# Substitutions in a nanobody against a putative pre-16S rRNA nuclease

The target is a putative pre-16S rRNA nuclease from Eubacteriales.

Target sequence: MGRIVALDVGDARIGIAVSDPMKIVANPLNTLFRKKTDEDFEEIARIVREQDAELVVCGLPKSMNNQENAQTAKTREFAEKLKSYISVPVKFFDERLTTVSAERALIEGGVRREDRKNVIDKVAATMILQNYLAYIN

Starting nanobody, numbered sequentially: EVQLVESGGGLVQAGGSLRLFCAASGFTISDYDTAWLRQAPGKRREWVALIIEFGIAIYADSVKDRFTISRDNAKNTVSLQMNSLKPEDTAIYFCARLDNGDPDLWGQGTQVTVSS

Computed backbone of the complex, before any changes:
Amino acid sequence: MGRIVALDVGDARIGIAVSDPMKIVANPLNTLFRKKTDEDFEEIARIVREQDAELVVCGLPKSMNNQENAQTAKTREFAEKLKSYISVPVKFFDERLTTVSAERALIEGGVRREDRKNVIDKVAATMILQNYLAYIN
Amino acid sequence: EVQLVESGGGLVQAGGSLRLFCAASGFTISDYDTAWLRQAPGKRREWVALIIEFGIAIYADSVKDRFTISRDNAKNTVSLQMNSLKPEDTAIYFCARLDNGDPDLWGQGTQVTVSS
Repeated sequence: MGRIVALDVGDARIGIAVSDPMKIVANPLNTLFRKKTDEDFEEIARIVREQDAELVVCGLPKSMNNQENAQTAKTREFAEKLKSYISVPVKFFDERLTTVSAERALIEGGVRREDRKNVIDKVAATMILQNYLAYIN
Repeated sequence: EVQLVESGGGLVQAGGSLRLFCAASGFTISDYDTAWLRQAPGKRREWVALIIEFGIAIYADSVKDRFTISRDNAKNTVSLQMNSLKPEDTAIYFCARLDNGDPDLWGQGTQVTVSS
């Protein structure tokens, strides 16, 4: 039984989170610093294989009025390319406000401003995945 | 011996507070992420709170702003402060050690009962 991998896709970085095999807990896994080449997709494919994932969930950034924007389009394009590197489905999940929530958690945890970029994206991916797990359970 | 032991459960009236403790022995609690989960009668076990590196805390929406997870490295414990308790918070509460995201060690659980 496979895990679920969640992605918070940004221009410079991709936050990555993973569930346990029973899909109860989401946990931060990694932050991928994008090279903007096929290597980005190959690294995600490696993670999907190593985690024995059955599903990839991409957070879908929309405006506050639920309209798609340029970042939404970039995320969809990324996910379409990713499908050719992996053998498992890719689903989208609404992730409005997860970046705000992730930043708040870092501030409350006392993370120094200089360290936040290394952690914020995987925390945001964890929140996306936890919300997805709550949705399907 | 490697184990987690929960404590601090009990009966409390709605609006009240409880503090749960998760004591680790046989390993250093700060080397791992720790989760609090709960299971109400007839329900699946659900995630409540997670504490990860740097002491970053992440909460389920249902408990956000009411519960606080914290880690005390000197006492080798994780705790869950639960405020403004509601009857729907009634459950057995478990702490779990996460090794690379997987729960690999569970406590036996502590009962929390919130009466109206």

Every structure and binding effect described here is a computational prediction, with nothing measured.

1. I58Y changes a residue in the binder's second recognition loop, CDR2, that rests against T126 and M127 on a target helix. I'd call I58Y a predicted loser against the incumbent, the best design so far, which here is the starting nanobody. No reliable pose emerges, so I can only infer that tyrosine is too bulky for this spot.

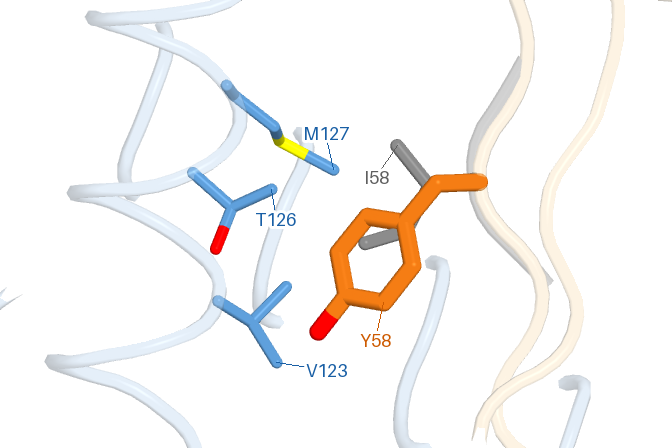
I58Y overlaid on the incumbent's pose, with the old side chain gray, the new one orange and target V123, T126 and M127 blue. Each close-up shows one of several predicted models, with close polar atoms joined by dashes; only those that persist from model to model count as bonds in the text.

2. F54A removes a CDR2 ring that lies against target V111 and V119. The variant is predicted to associate less readily than the incumbent. Its placement is uncertain, but a methyl group probably cannot cover two valines as a phenyl ring does.

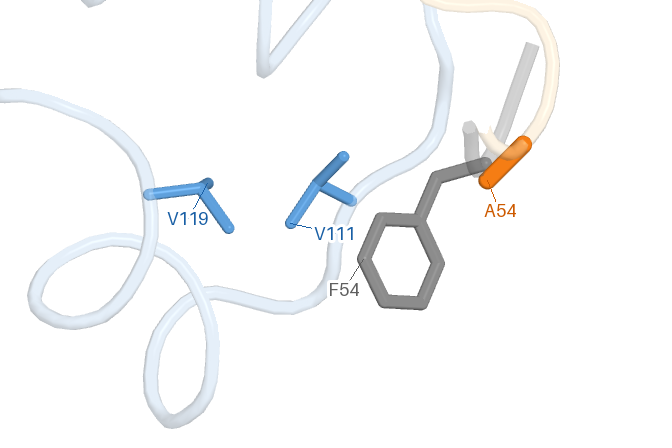
F54A beside target V111 and V119.

3. I52T puts a hydroxyl into the CDR2 side chain that meets target P28. In the prediction, the change seems to hurt. There is no dependable model of the new contacts. Threonine keeps isoleucine's branching but is smaller and more polar, which plausibly makes it a poorer partner for the proline ring.

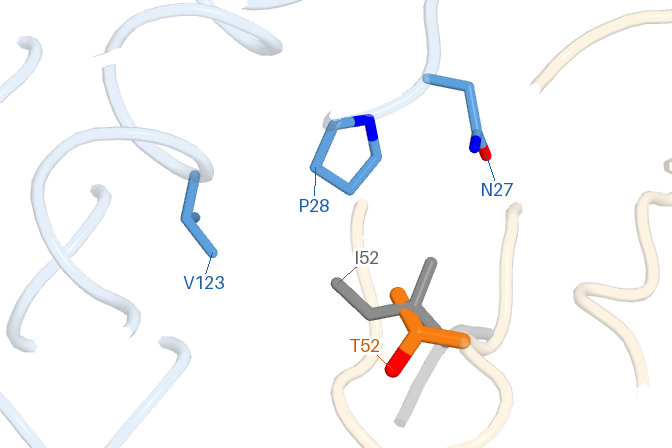
I52T overlaid on the incumbent's pose, near target N27, P28 and V123.

4. I52V+A57W+I58N alters CDR2 where I52 meets target P28, A57 grazes target A105, and I58 covers target T126 and M127. With these substitutions, the binder is predicted to hold the target less tightly, and its position is unresolved. Lost hydrophobic contact at either isoleucine could be responsible, as could the bulky tryptophan.

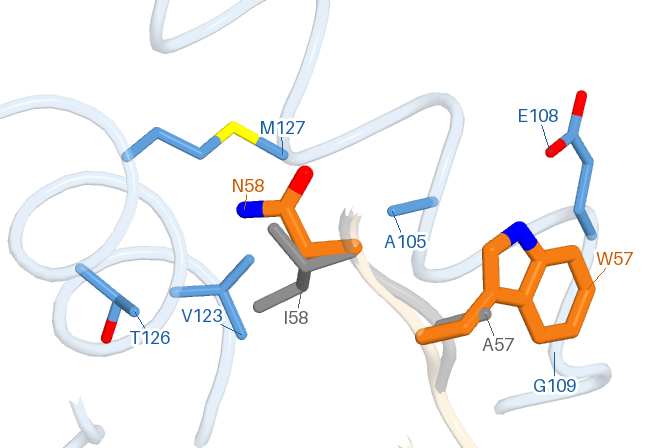
I58N and A57W overlaid on the incumbent's pose, near target A105, T126 and M127.

5. D33G+I52L+L98F spans all three loops. In CDR1, D33 hydrogen-bonds to target N27; I52 touches target P28; and in CDR3, L98 brushes target V25 and N27. Computed binding strength is lower than for the incumbent. Without a trustworthy pose, removal of the hydrogen-bonding side chain is only one candidate cause alongside the two reshaped hydrophobic residues.

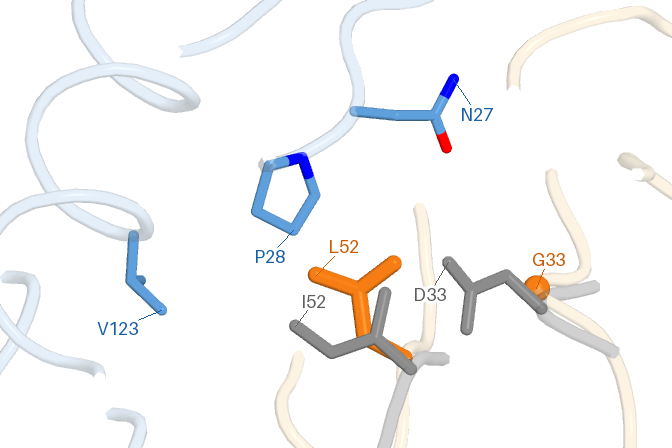
I52L and D33G with target N27, P28 and V123.

6. L50F enlarges a CDR2 residue in light contact with target A26, N27, P28 and T126. Following L50F, the nanobody is expected to bind more weakly, and it cannot be placed with confidence. Light contacts need not mean spare room: a rigid ring may not fit among so many neighbours.

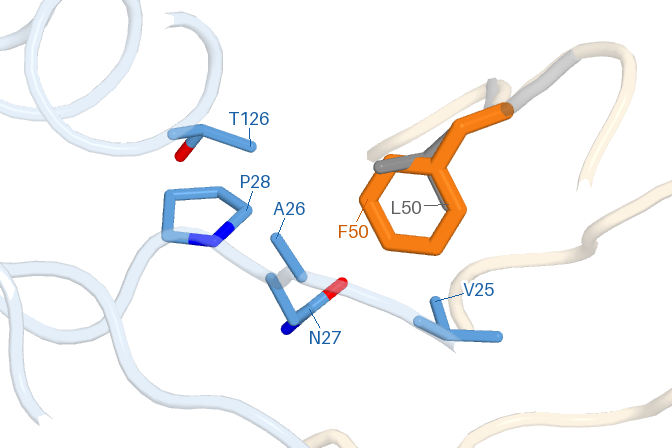
L50F overlaid on the incumbent's pose, among target V25, A26, N27, P28 and T126.

7. E53K reverses the charge of a CDR2 residue that forms a salt bridge with target K122. I'd call this a loss for predicted binding. The geometry is uncertain, but the likely reason is that an attractive pair gives way to two positive charges.

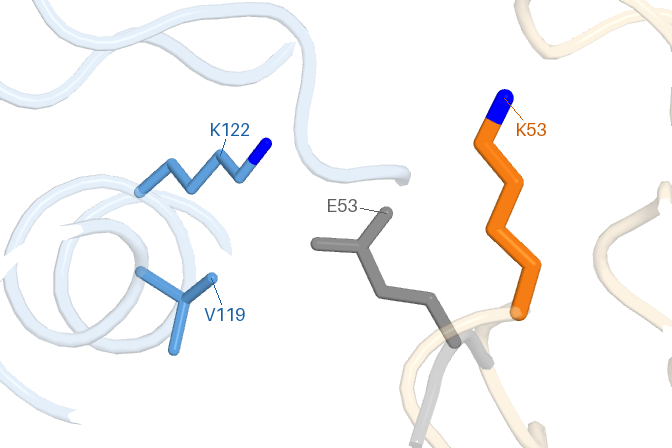
E53K near target V119 and K122.

8. L98I+G101N+D102L changes CDR3, where L98 skims target V25 and N27, G101 skims target D20 and N27, and D102 forms a salt bridge with target R3. The variant is modelled as associating less readily than the incumbent, with no settled pose. Leucine cannot pair with arginine's charge, which may matter, though the other substitutions could share the blame.

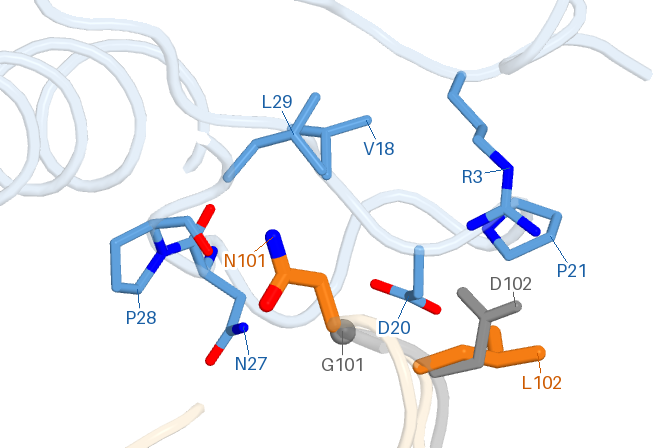
D102L and G101N overlaid on the incumbent's pose, near target R3, D20 and N27.

9. G101A adds a methyl group to the CDR3 glycine that just reaches target D20 and N27. The change seems to help predicted binding greatly, and this variant becomes the incumbent. A101 nestles against V18 and S19 on a target strand, and its backbone hydrogen-bonds to target N27. The binder's neighbouring N100 gains hydrogen bonds to target R3 and Q51. Alanine probably fills a small gap while restricting the flexibility that glycine allows.

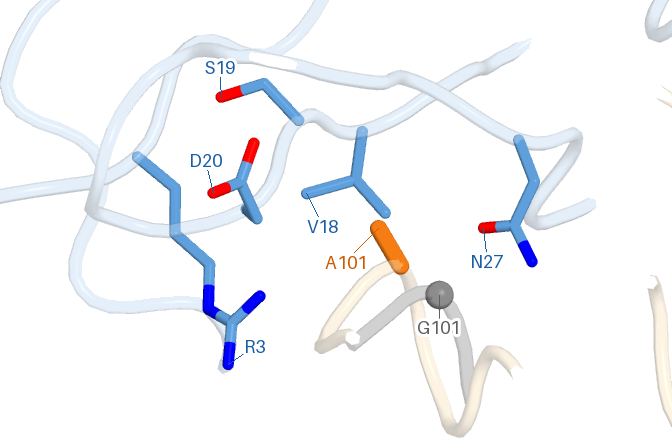
G101A with target R3, V18, S19, D20 and N27.

10. E53G+A57G+I58S trims three CDR2 residues: the partner of target K122, the one grazing target A105, and the one covering target T126 and M127. With this set, the modelled binder appears to bind far less tightly than the new incumbent. No credible pose is found. Losing charge pairing and hydrophobic surface together is probably costly, and two glycines may also loosen the loop.

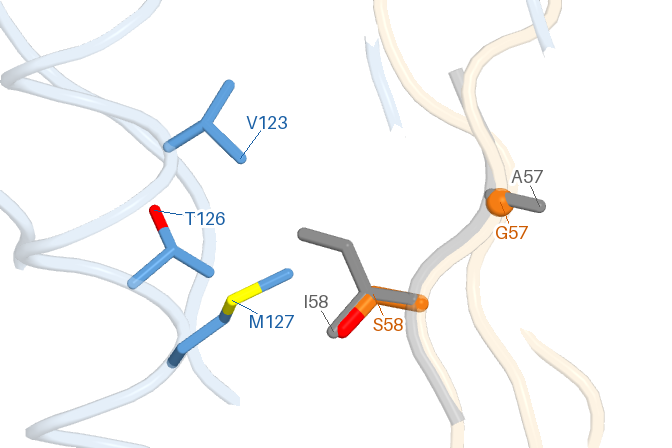
I58S and A57G overlaid on the incumbent's pose, near target V123, T126 and M127.

11. D33N neutralizes the CDR1 residue that touches and hydrogen-bonds to target N27. Predicted binding strength seems about level with the incumbent's, so D33 stays. N33 keeps the hydrogen bond, suggesting that the charge is dispensable. Elsewhere, binder I58 gains contact with target V123, while N100 loses its bonds to target R3 and Q51, and A101 loses target S19.

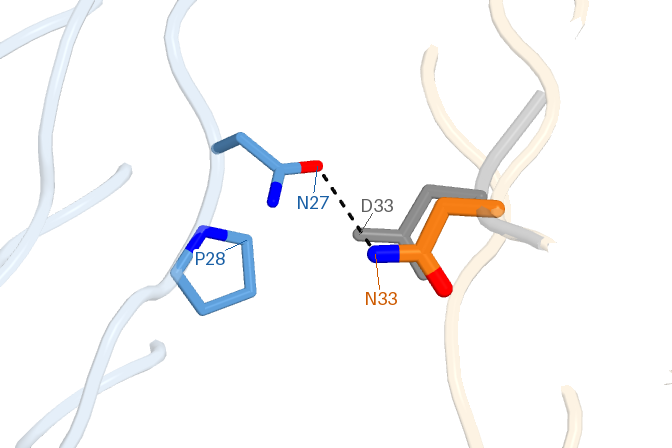
D33N beside target N27 and P28.

12. L50Q+I52F+I56L changes CDR2 where L50 now leans on target N27, I52 meets target P28, and I56 sits among target A105, L106, V111 and V123. Following these substitutions, predicted binding is much weaker. Q50 hydrogen-bonds to the target's Q130 and A26 backbone, and F52 reaches target V123 and T126 as well as P28. However, L56 and F54 both lose target V111, framework W47 loses target V25, and the E53 salt bridge breaks. The new contacts may come at the price of displacing the loop.

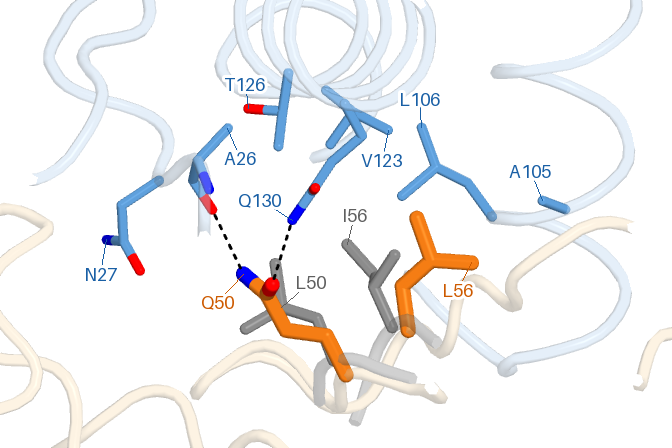
I56L and L50Q with target A26, N27, A105, L106, V123 and Q130.

13. G55N+D102N+P103L alters a CDR2 glycine at the edge of target G109, the CDR3 aspartate paired with target R3, and the proline against target D20. I'd call this a predicted winner, and all three substitutions join G101A in the incumbent. N55 still only grazes G109. N102 and the A101 backbone hydrogen-bond to R3, while L103 keeps D20 and extends onto target I24 and V25. Binder N100 gives up its bonds to target R3 and Q51, and A101 loses target V18. Covering the hydrophobic I24 and V25 is a plausible source of the gain, but no variant isolates it.

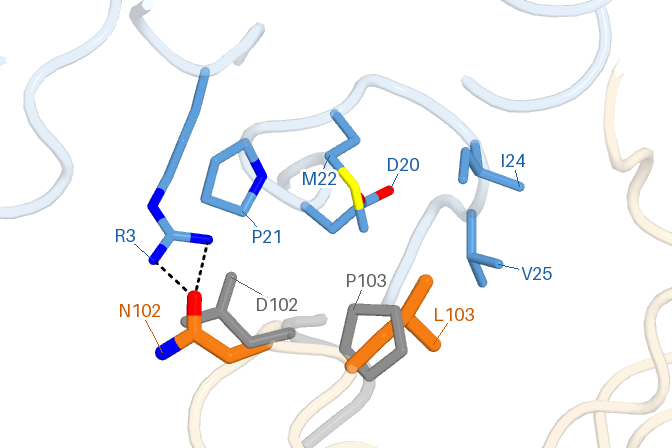
P103L and D102N with target R3, D20, I24 and V25.

14. E53W+F54E+I56F replaces the binder's partner for target K122, its ring on target V111 and V119, and its isoleucine among target A105, L106, V111 and V123. The variant is predicted to associate less readily than the incumbent. W53 spreads over target P28, V119, K122 and V123, but E54 finds no steady partner and F56 misses V111. Contacts appear elsewhere with target M22, I24 and Q130, while binder D33 loses its bond to target N27 and I58 loses target M127. The additions probably cannot offset a lost salt bridge and a charge placed beside valines.

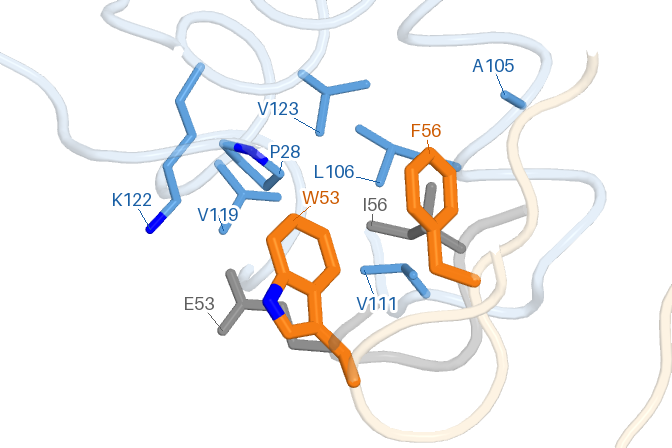
I56F and E53W with target P28, A105, L106, V111, V119, K122 and V123.

15. I52W puts the largest side chain at the CDR2 position facing target P28. The change seems to hurt computed binding. W52 retains P28 and adds target V123, but binder I58 loses target T126. Since threonine also fares worse here, I infer that the site needs both hydrophobicity and a close match in size.

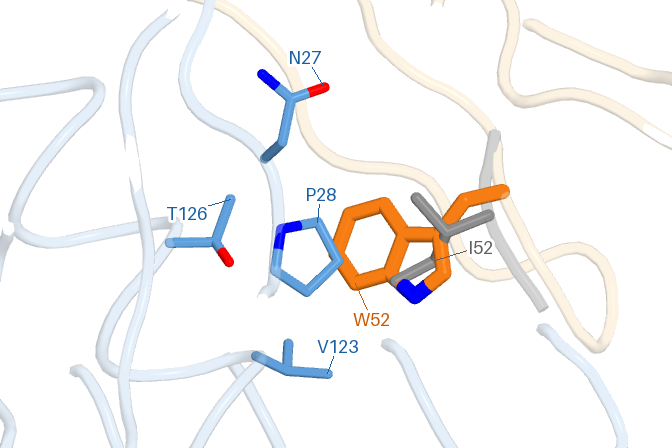
I52W with target N27, P28, V123 and T126.

16. A57Y enlarges the CDR2 alanine that only brushes target A105. With A57Y, the binder appears to bind less tightly in the prediction. Y57 makes no more contact than alanine does, and binder F54 loses target V111 and V119. The damage is probably indirect, through a shift in the loop.

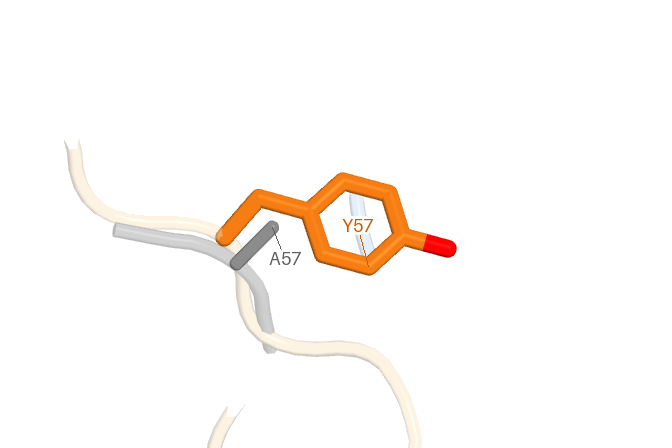
A57Y, with no target residue close enough to be drawn.

The best design overall is variant 13, which carries G55N+G101A+D102N+P103L. Its interface is confidently modelled, and it is predicted to bind far better than the starting nanobody.

Final sequence: EVQLVESGGGLVQAGGSLRLFCAASGFTISDYDTAWLRQAPGKRREWVALIIEFNIAIYADSVKDRFTISRDNAKNTVSLQMNSLKPEDTAIYFCARLDNANLDLWGQGTQVTVSS

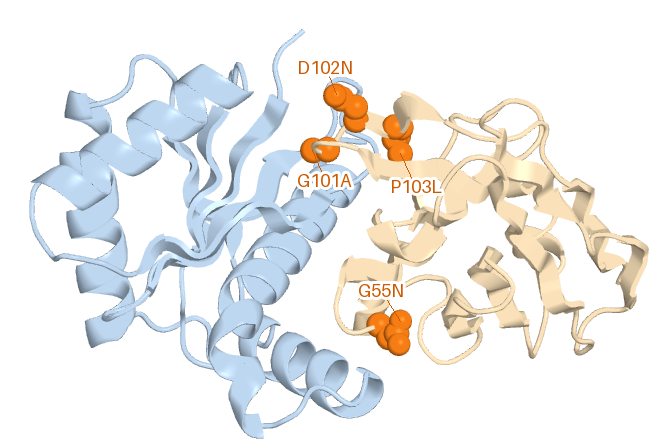
The final complex, with the target pale blue, the binder pale orange and side chains that differ from the start as orange spheres.

Against this target, the predictions favor a CDR2 with closely fitted hydrophobic side chains: I52 on target P28, F54 on target V111 and V119, I56 among target A105, L106, V111 and V123, and I58 on target T126 and M127. They also favor an acid at binder position 53 facing target K122, and accept either aspartate or asparagine at 33 to hydrogen-bond with target N27.

In CDR3, they favor alanine over glycine at 101, the clearest single gain. With less certainty about individual credit, they favor a polar partner for target R3 at 102 and leucine at 103, which joins binder A35, L37, W47 and L98 around the target's I24 and V25 patch. They argue against a positive charge at 53, removing the ring at 54, threonine at 52, and aromatic bulk at 50, 52, 57 or 58, where a larger side chain can cost its neighbours their contacts.